The target was a stage 0 sporulation protein A homolog: MARIMVAEDEKQMQDIIVEYMRRGGHSCVTAEDGIEALALLKEDCADLLILDVMMPHLDGFTVCRLVRERSGIPIILLTARAAEEDKLKGYEFGADDYMTKPFSPRVLLAKVNALLRRTSARELEAEALSAGKITLMPSARKVYVDGQEAALTHMEYELLFFFLSHPGMVFTREQLLDRIWGYDFAGNSRTVDTHVKTLRQKLGSEGQWIVTLIRSGYKFEVRL

The starting binder was a nanobody: QVQLQESGGGLVQPGGSLRLSCAASGRTLDRYIVSWFRQAPGKEREFVATAIFRYDLTFYADSVQGRFTVSRDNAKNTVYLQMNSLKPEDTAVYYCAIEPLNSPYGEDEYWGQGTQVTVSS

Predicted structure:
Amino acid sequence: MARIMVAEDEKQMQDIIVEYMRRGGHSCVTAEDGIEALALLKEDCADLLILDVMMPHLDGFTVCRLVRERSGIPIILLTARAAEEDKLKGYEFGADDYMTKPFSPRVLLAKVNALLRRTSARELEAEALSAGKITLMPSARKVYVDGQEAALTHMEYELLFFFLSHPGMVFTREQLLDRIWGYDFAGNSRTVDTHVKTLRQKLGSEGQWIVTLIRSGYKFEVRL
Amino acid sequence: QVQLQESGGGLVQPGGSLRLSCAASGRTLDRYIVSWFRQAPGKEREFVATAIFRYDLTFYADSVQGRFTVSRDNAKNTVYLQMNSLKPEDTAVYYCAIEPLNSPYGEDEYWGQGTQVTVSS
Repeated sequence: MARIMVAEDEKQMQDIIVEYMRRGGHSCVTAEDGIEALALLKEDCADLLILDVMMPHLDGFTVCRLVRERSGIPIILLTARAAEEDKLKGYEFGADDYMTKPFSPRVLLAKVNALLRRTSARELEAEALSAGKITLMPSARKVYVDGQEAALTHMEYELLFFFLSHPGMVFTREQLLDRIWGYDFAGNSRTVDTHVKTLRQKLGSEGQWIVTLIRSGYKFEVRL
Repeated sequence: QVQLQESGGGLVQPGGSLRLSCAASGRTLDRYIVSWFRQAPGKEREFVATAIFRYDLTFYADSVQGRFTVSRDNAKNTVYLQMNSLKPEDTAVYYCAIEPLNSPYGEDEYWGQGTQVTVSS
């Protein structure tokens, strides 16, 4: 099981989240504001971060962005802001998923487990995947572009791994949602577009191999 | 409103040291996140360091950890990047940037003009 950091300034909500994570077989580290969360994360003490957006001293979007400068651990944002543009902005700052307040703790635990679920043992033993200047090392969950490590979020890694595993194949946005975020994901096709955008940016010139097919979706294809 | 002026770049031999300065005008840096970035020719801009001085927190890229240190001088409202044990790979234009602590969408970010650091034998 995993170590979950819960960054939430409302003590009652924090306690409820911690209780449900422990029932799910996880241990917890708690932080009451964004500064405490960052201080604790310097010690590499968490496998997943549950992060409230509205915290004193340092907001959760800023915490997310700063964490991403050093870490690709899964991040779930807790937000009162339900507008699609606010959710898409959270993904641009490096969040992997979100929960709108008020939320079900059981649903939050399900999202935590989905993000922590490793792929099959075959995928963990798979040899490196390479295309163009991209190398993905499944055993280490590391990605290199032209020999330099790329700091991908959990979902960006999964998206790239999927593309490298299916070169030349066309996938609709809905197919990508189902295969990568899961059948029960509540978001829409713009979630895919946002993650493709951020993944392309992190791949630099190699991002061109993720090809947009108007009205059809995406494919990955290196063209020499 | 806020103006950033970087200085202290130059040419240095491998193993040498430089101290970059980022002087701010118009506002105290105490309520800001201060960051250093660098960009080598033909490369993407990359993160170097971040400091939140109000809370005594600093973070460094793995490539510079242990060699670079961020500090400040409150009287001069200036942030420093001390760069020790410099390598040719550290050659880049270095930028300082600041943003307010509680700006969740990051729209109030300010950037300096950059200062060139060259490490060659």

The site lay around the target's loop from V53 to D59 and the neighboring helices, where hydrophobic residues such as I35, L38 and L66 mixed with charged ones such as K42, R65 and E69. Numbering is sequential along each chain, with no antibody scheme applied. All structures and binding outcomes here were computed; none was measured.

The first variant changed the nanobody's CDR3, with E to D at position 99 and E to R at position 109. Neither glutamate had assignable contacts, since the starting design could not be reliably placed on the target. For predicted binding, the pair was beneficial. D99 formed a salt bridge with target R65, and R109 with target E69, though it also sat near the positive R65. Matching these neighboring charges probably helped settle the loop. This became the reference, the best design so far, on which further swaps were made and judged.

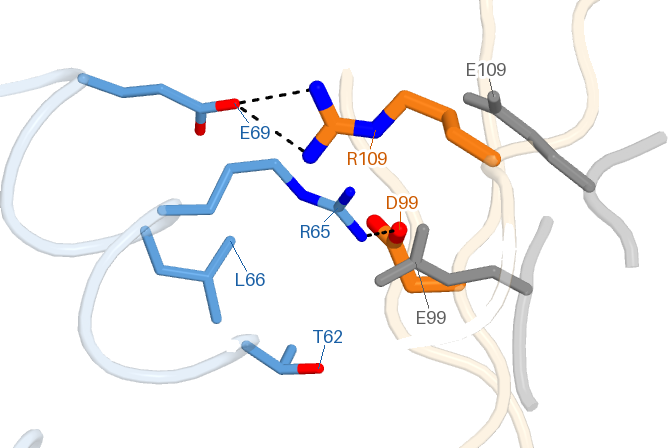
E to D at position 99 and E to R at position 109 near target R65 and E69, with old side chains gray, new ones orange and target residues blue. Only one of the repeated predictions is pictured each time, with dashes for its possible hydrogen bonds; only those that persist from model to model count as bonds in the text.

Next came I to Y at position 33 in CDR1, D to Q at position 99 and R to Y at position 109. I33 had rested against target L66, while D99 and R109 held the salt bridges. The variant was predicted to bind far more weakly than the reference. It had no dependable placement, plausibly because both charges were gone and a bulky ring had replaced a compact side chain.

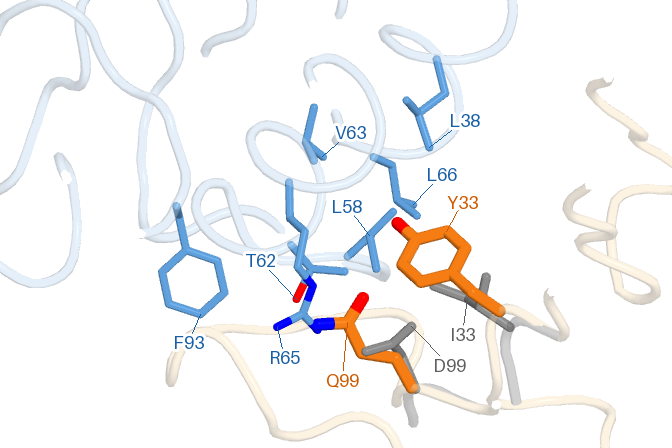
I to Y at position 33 and D to Q at position 99, laid onto the earlier pose near target L58, R65 and L66.

Another variant paired D to E at position 99 with S to T at position 103. D99 had packed and paired with target R65, and S103 had grazed target D59. Modelled affinity sank below that of the reference. E99 kept the salt bridge but lost the packing, while T103 still grazed target D59. The longer acid may have fitted less snugly, although the threonine could also have contributed.

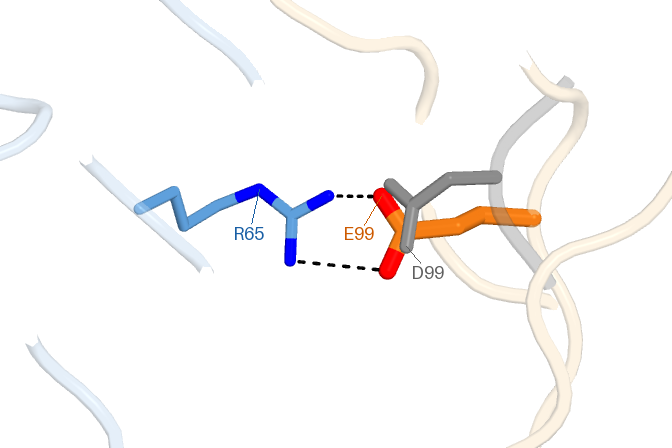
D to E at position 99 beside target R65.

I to T at position 33 was tried with I to Y at position 52 in CDR2. These isoleucines had lain against target L66 and I35, respectively. With both swaps, predicted affinity fell sharply. No convincing binding orientation emerged, suggesting that this hydrophobic surface disfavored the added polarity, the added bulk or both.

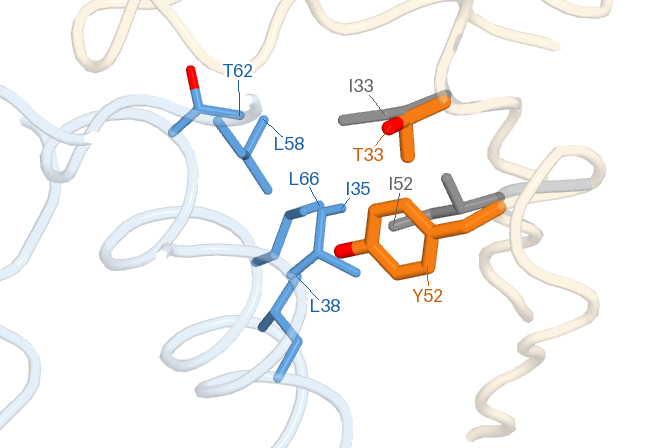
I to T at position 33 and I to Y at position 52, laid onto the earlier pose near target I35 and L66.

Then came R to K at position 54, D to P at position 99 and N to G at position 102. R54 had no consistent partner, D99 paired with target R65, and N102 brushed target H57 and L58. With these swaps made, binding was expected to be much poorer. The nanobody's placement became uncertain. Proline removes the charge and constrains the backbone, making it a plausible cause, though it was not tested alone.

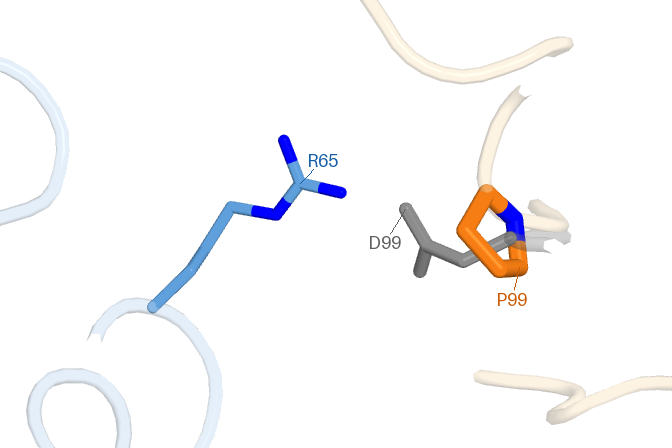
D to P at position 99, laid onto the earlier pose beside target R65.

Y to N at position 55 in CDR2 accompanied N to Y at position 102. Y55 had leaned on target I35, and N102 had lightly touched target H57 and L58. For computed binding, the combination was very harmful. No reliable complex remained, perhaps through lost aromatic packing or crowding at the target loop.

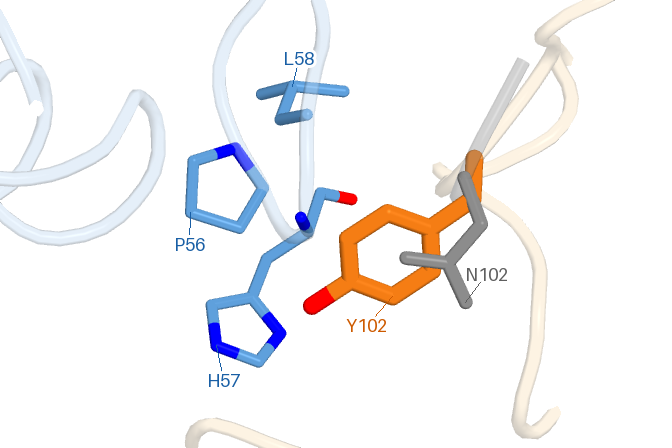
N to Y at position 102, laid onto the earlier pose near target H57 and L58.

The next variant carried N to F at position 102 and R to Y at position 109. The asparagine had skimmed target H57 and L58, and the arginine had paired with target E69. Against the reference, it was predicted to bind far more weakly. Its orientation was unresolved; the missing charge and the large ring at position 102 were both possible causes.

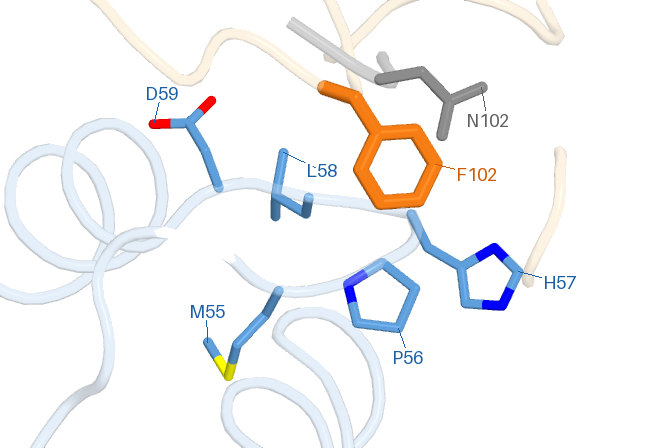
N to F at position 102, laid onto the earlier pose near target H57, L58 and D59.

Y to L at position 55, S to A at position 103 and R to N at position 109 went in together. Y55 had packed against target I35, S103 had grazed target D59, and R109 had bridged to target E69. Expected affinity sank well below that of the reference. The model offered no trustworthy placement. Leucine might not have reproduced the ring's packing, and asparagine could not supply a salt bridge.

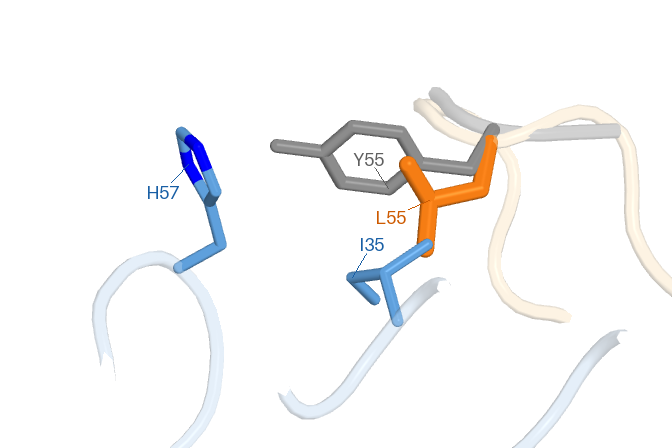
Y to L at position 55, laid onto the earlier pose near target I35 and H57.

Within CDR3, P to F at position 100 was combined with N to G at position 102. P100 had no persistent contact, and N102 only brushed target H57 and L58. With these swaps, predicted affinity rose. F100 lightly touched target L58, and G102 hydrogen-bonded to target H57, backbone to backbone. Framework K43 also gained a hydrogen bond to the backbone of target D146. Removing proline and adding glycine may have let the main chain approach more closely. Both swaps passed into the new reference.

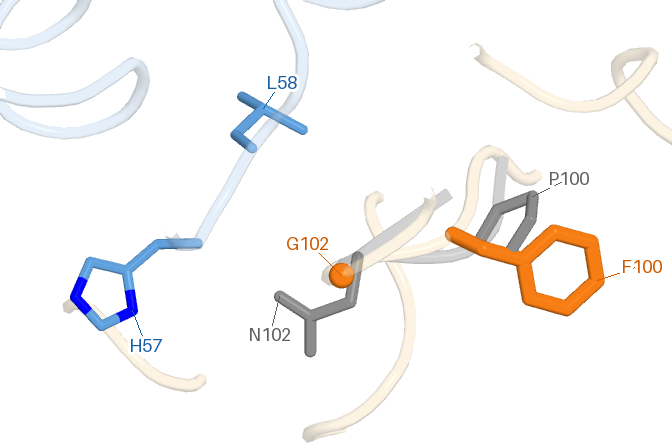
P to F at position 100 and N to G at position 102 beside target H57 and L58.

On that background came S to N at position 103, P to V at position 104 and E to R at position 107. The old contacts were all marginal: S103 with target D59, P104 with target M54 and D59, and E107 with target R65. Once these swaps were made, binding was predicted to be better.

N103 packed against target M54, while V104 and R107 made backbone hydrogen bonds to target D59 and R65, respectively. The binder's G102 and Y105 also gained backbone bonds to target D59, and Y105 reached target V53. Replacing proline frees a backbone NH, which may have helped the loop align, but the three swaps could not be separated. Together they became the reference.

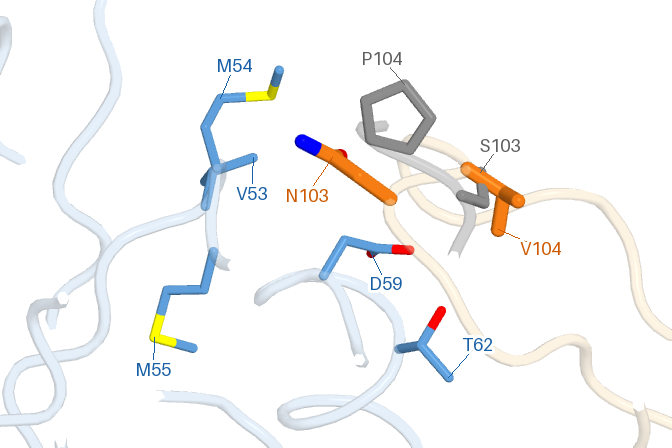
S to N at position 103 and P to V at position 104 beside target V53, M54 and D59.

Y to S at position 55 was then paired with L to D at position 101. Y55 had rested on target I35, and L101 had skimmed target I35, H57 and L58. For modelled binding, this was strongly detrimental. The nanobody could no longer be placed with confidence, plausibly because small polar or charged groups now faced a largely hydrophobic patch.

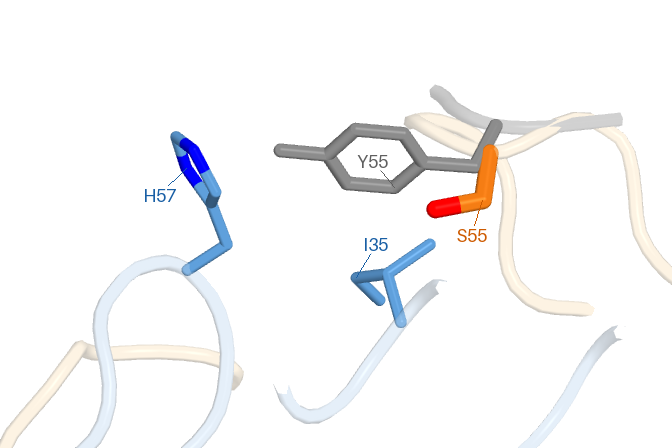
Y to S at position 55, laid onto the earlier pose near target I35 and H57.

Another variant made N to F at position 103 and Y to E at position 105. N103 had contacted target M54. Y105 had nestled among target V53, F61, R81 and K89, hydrogen-bonding to target D86 and, through its backbone, to target D59 and K89. The variant was computed to bind much more weakly than the reference. F103 packed against target M54 and D59, and E105 touched target F61 and formed a salt bridge with target R81, but the binder's G106 lost its backbone bond to target D59. The new charge pair apparently could not replace the tyrosine's network.

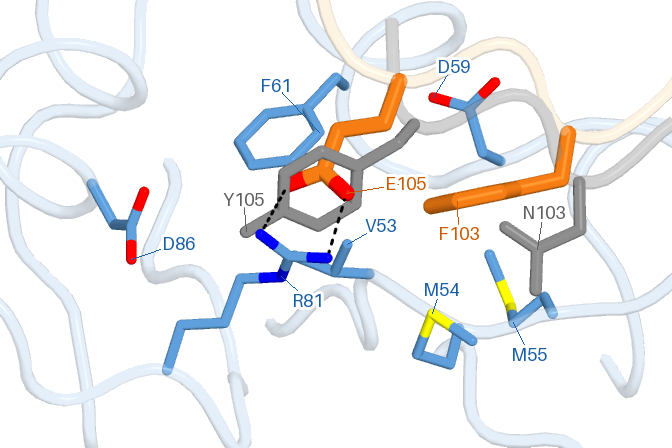
N to F at position 103 and Y to E at position 105 among target M54, F61, R81 and D86.

D to I at position 99 came with Y to W at position 105 and G to L at position 106. D99 had paired with target R65, Y105 had occupied the pocket by target F61 and D86, and G106 had bonded to target D59. Predicted affinity dropped far below that of the reference. The nanobody adopted a different pose, with W105 on target P167, L106 on target L129 and I99 lacking a stable partner. The lost charge and added bulk probably made the original fit unfavorable.

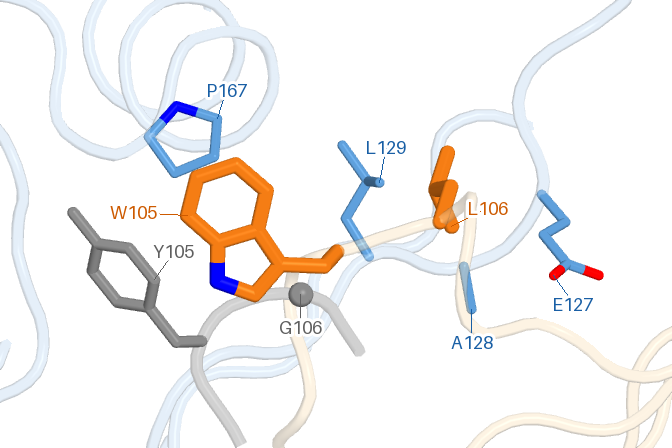
Y to W at position 105 and G to L at position 106 near target L129 and P167, with the old binder laid onto the new pose.

Next were T to S at position 50, I to M at position 52 and F to Y at position 100. T50 had grazed target L66 and E69, I52 had packed against target I35, and F100 had brushed target L58 and T62. With these swaps, computed affinity fell steeply. S50 kept its light contacts and M52 reached target I35 and L38, but Y100 had no consistent partner. The binder's Y105 lost its hydrogen bond to target D86 and its packing against target K89. The local contacts did not explain so large a drop, though the disturbance at Y105 might.

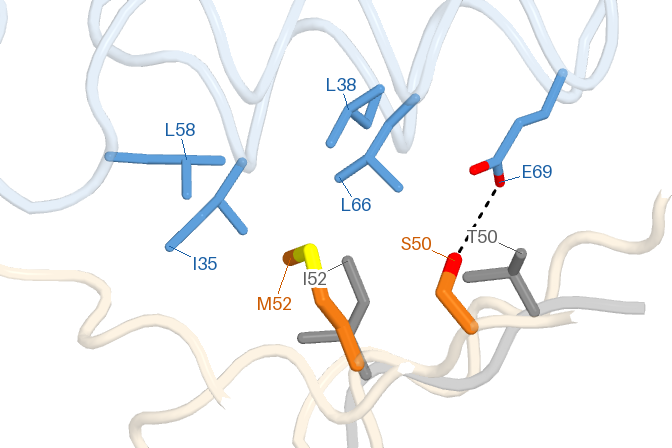
T to S at position 50 and I to M at position 52 near target I35, L38, L66 and E69.

In CDR2, Y to G at position 55 was joined by F to Y at position 59. Y55 had covered target I35, and F59 had lain against target L38, K42 and R70. With both changes made, binding was expected to be far poorer. No credible orientation was found. Glycine removed the side-chain packing altogether, a likely cost, while the effect of the added hydroxyl remained unknown.

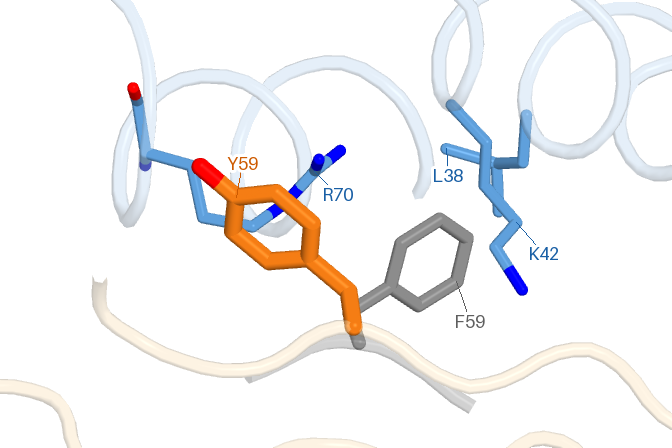
F to Y at position 59, laid onto the earlier pose near target L38, K42 and R70.

G to Q at position 102 was tested with V to K at position 104. G102 had bonded to the backbone of target H57 and D59, and V104 had made a backbone bond to target D59. For predicted binding, the pair was very damaging. The pose shifted: Q102 packed against target H57 and bonded to its backbone, but K104 only grazed target D59. The binder's N103 left target M54, and Y105 lost its hold on target V53 and D59. Longer side chains may have pried the two loops apart.

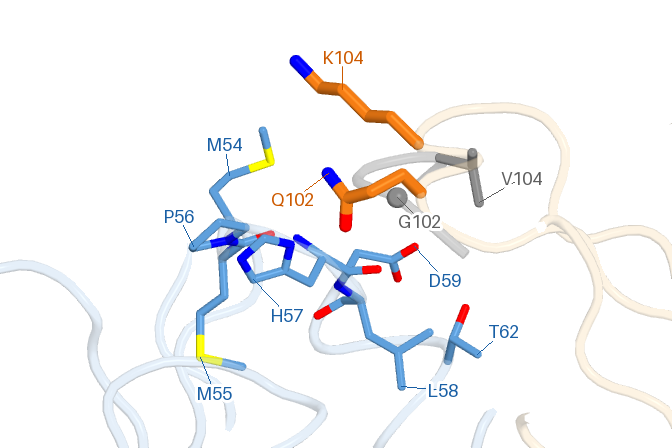
G to Q at position 102 and V to K at position 104 beside target M54, H57 and D59.

I to V at position 33 was combined with G to K at position 106 and R to K at position 109. I33 had packed against target L58 and L66, G106 had bonded to target D59, and R109 had lain along target R65 while pairing with target E69. The variant was predicted to bind far more weakly than the reference. It had no reliable placement. Lysine may not have fitted where glycine sat, although either conservative swap could also have mattered.

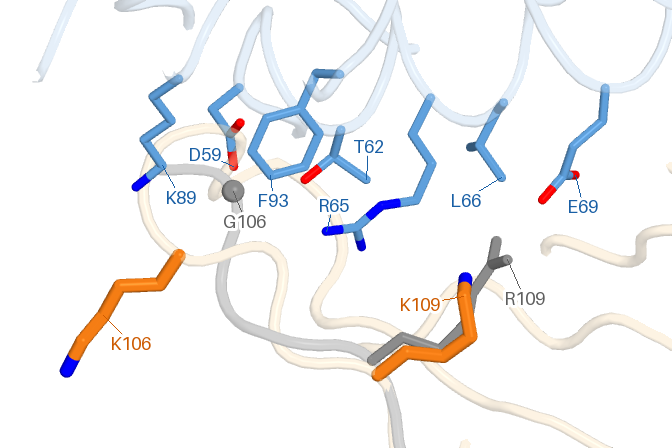
G to K at position 106 and R to K at position 109, laid onto the earlier pose near target D59, R65 and E69.

The best design overall was therefore the tenth variant, predicted to bind far better than the start and with a confidently modelled interface. It carried D99, F100, G102, N103, V104, R107 and R109, all in CDR3: QVQLQESGGGLVQPGGSLRLSCAASGRTLDRYIVSWFRQAPGKEREFVATAIFRYDLTFYADSVQGRFTVSRDNAKNTVYLQMNSLKPEDTAVYYCAIDFLGNVYGRDRYWGQGTQVTVSS

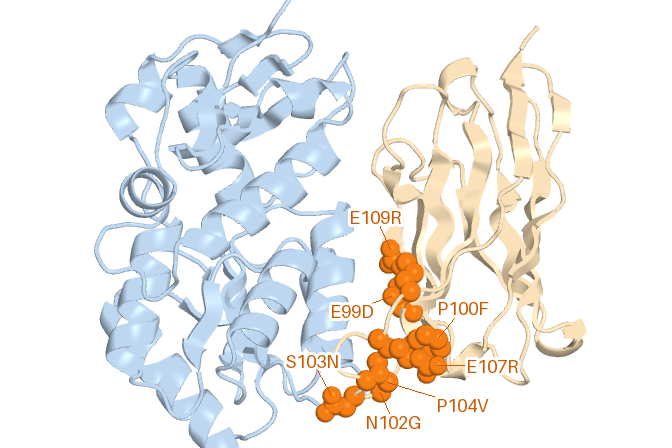
The final complex, with the target pale blue, the binder pale orange and side chains that differ from the start shown as orange spheres.

The predictions favored a binder whose CDR3 matched the target's charges, with a short acid at position 99 for target R65 and arginine at 109 for target E69. They also favored a main chain able to hydrogen-bond along target H57 and D59, with glycines at 102 and 106, no proline at 100 or 104, N103 against target M54, and Y105 supplying both aromatic packing and a hydrogen bond to target D86. The binder's I33, I52, Y55 and F59 covered the hydrophobic surface around target I35, L38 and L66, while framework F37 and F47 rested on target E69.

Because swaps always came in groups, these preferences remain inferences. The predictions went against designs that removed the paired charges, put small or polar residues on the hydrophobic patch, added bulk at positions 102 or 106, or replaced or disturbed the binder's Y105.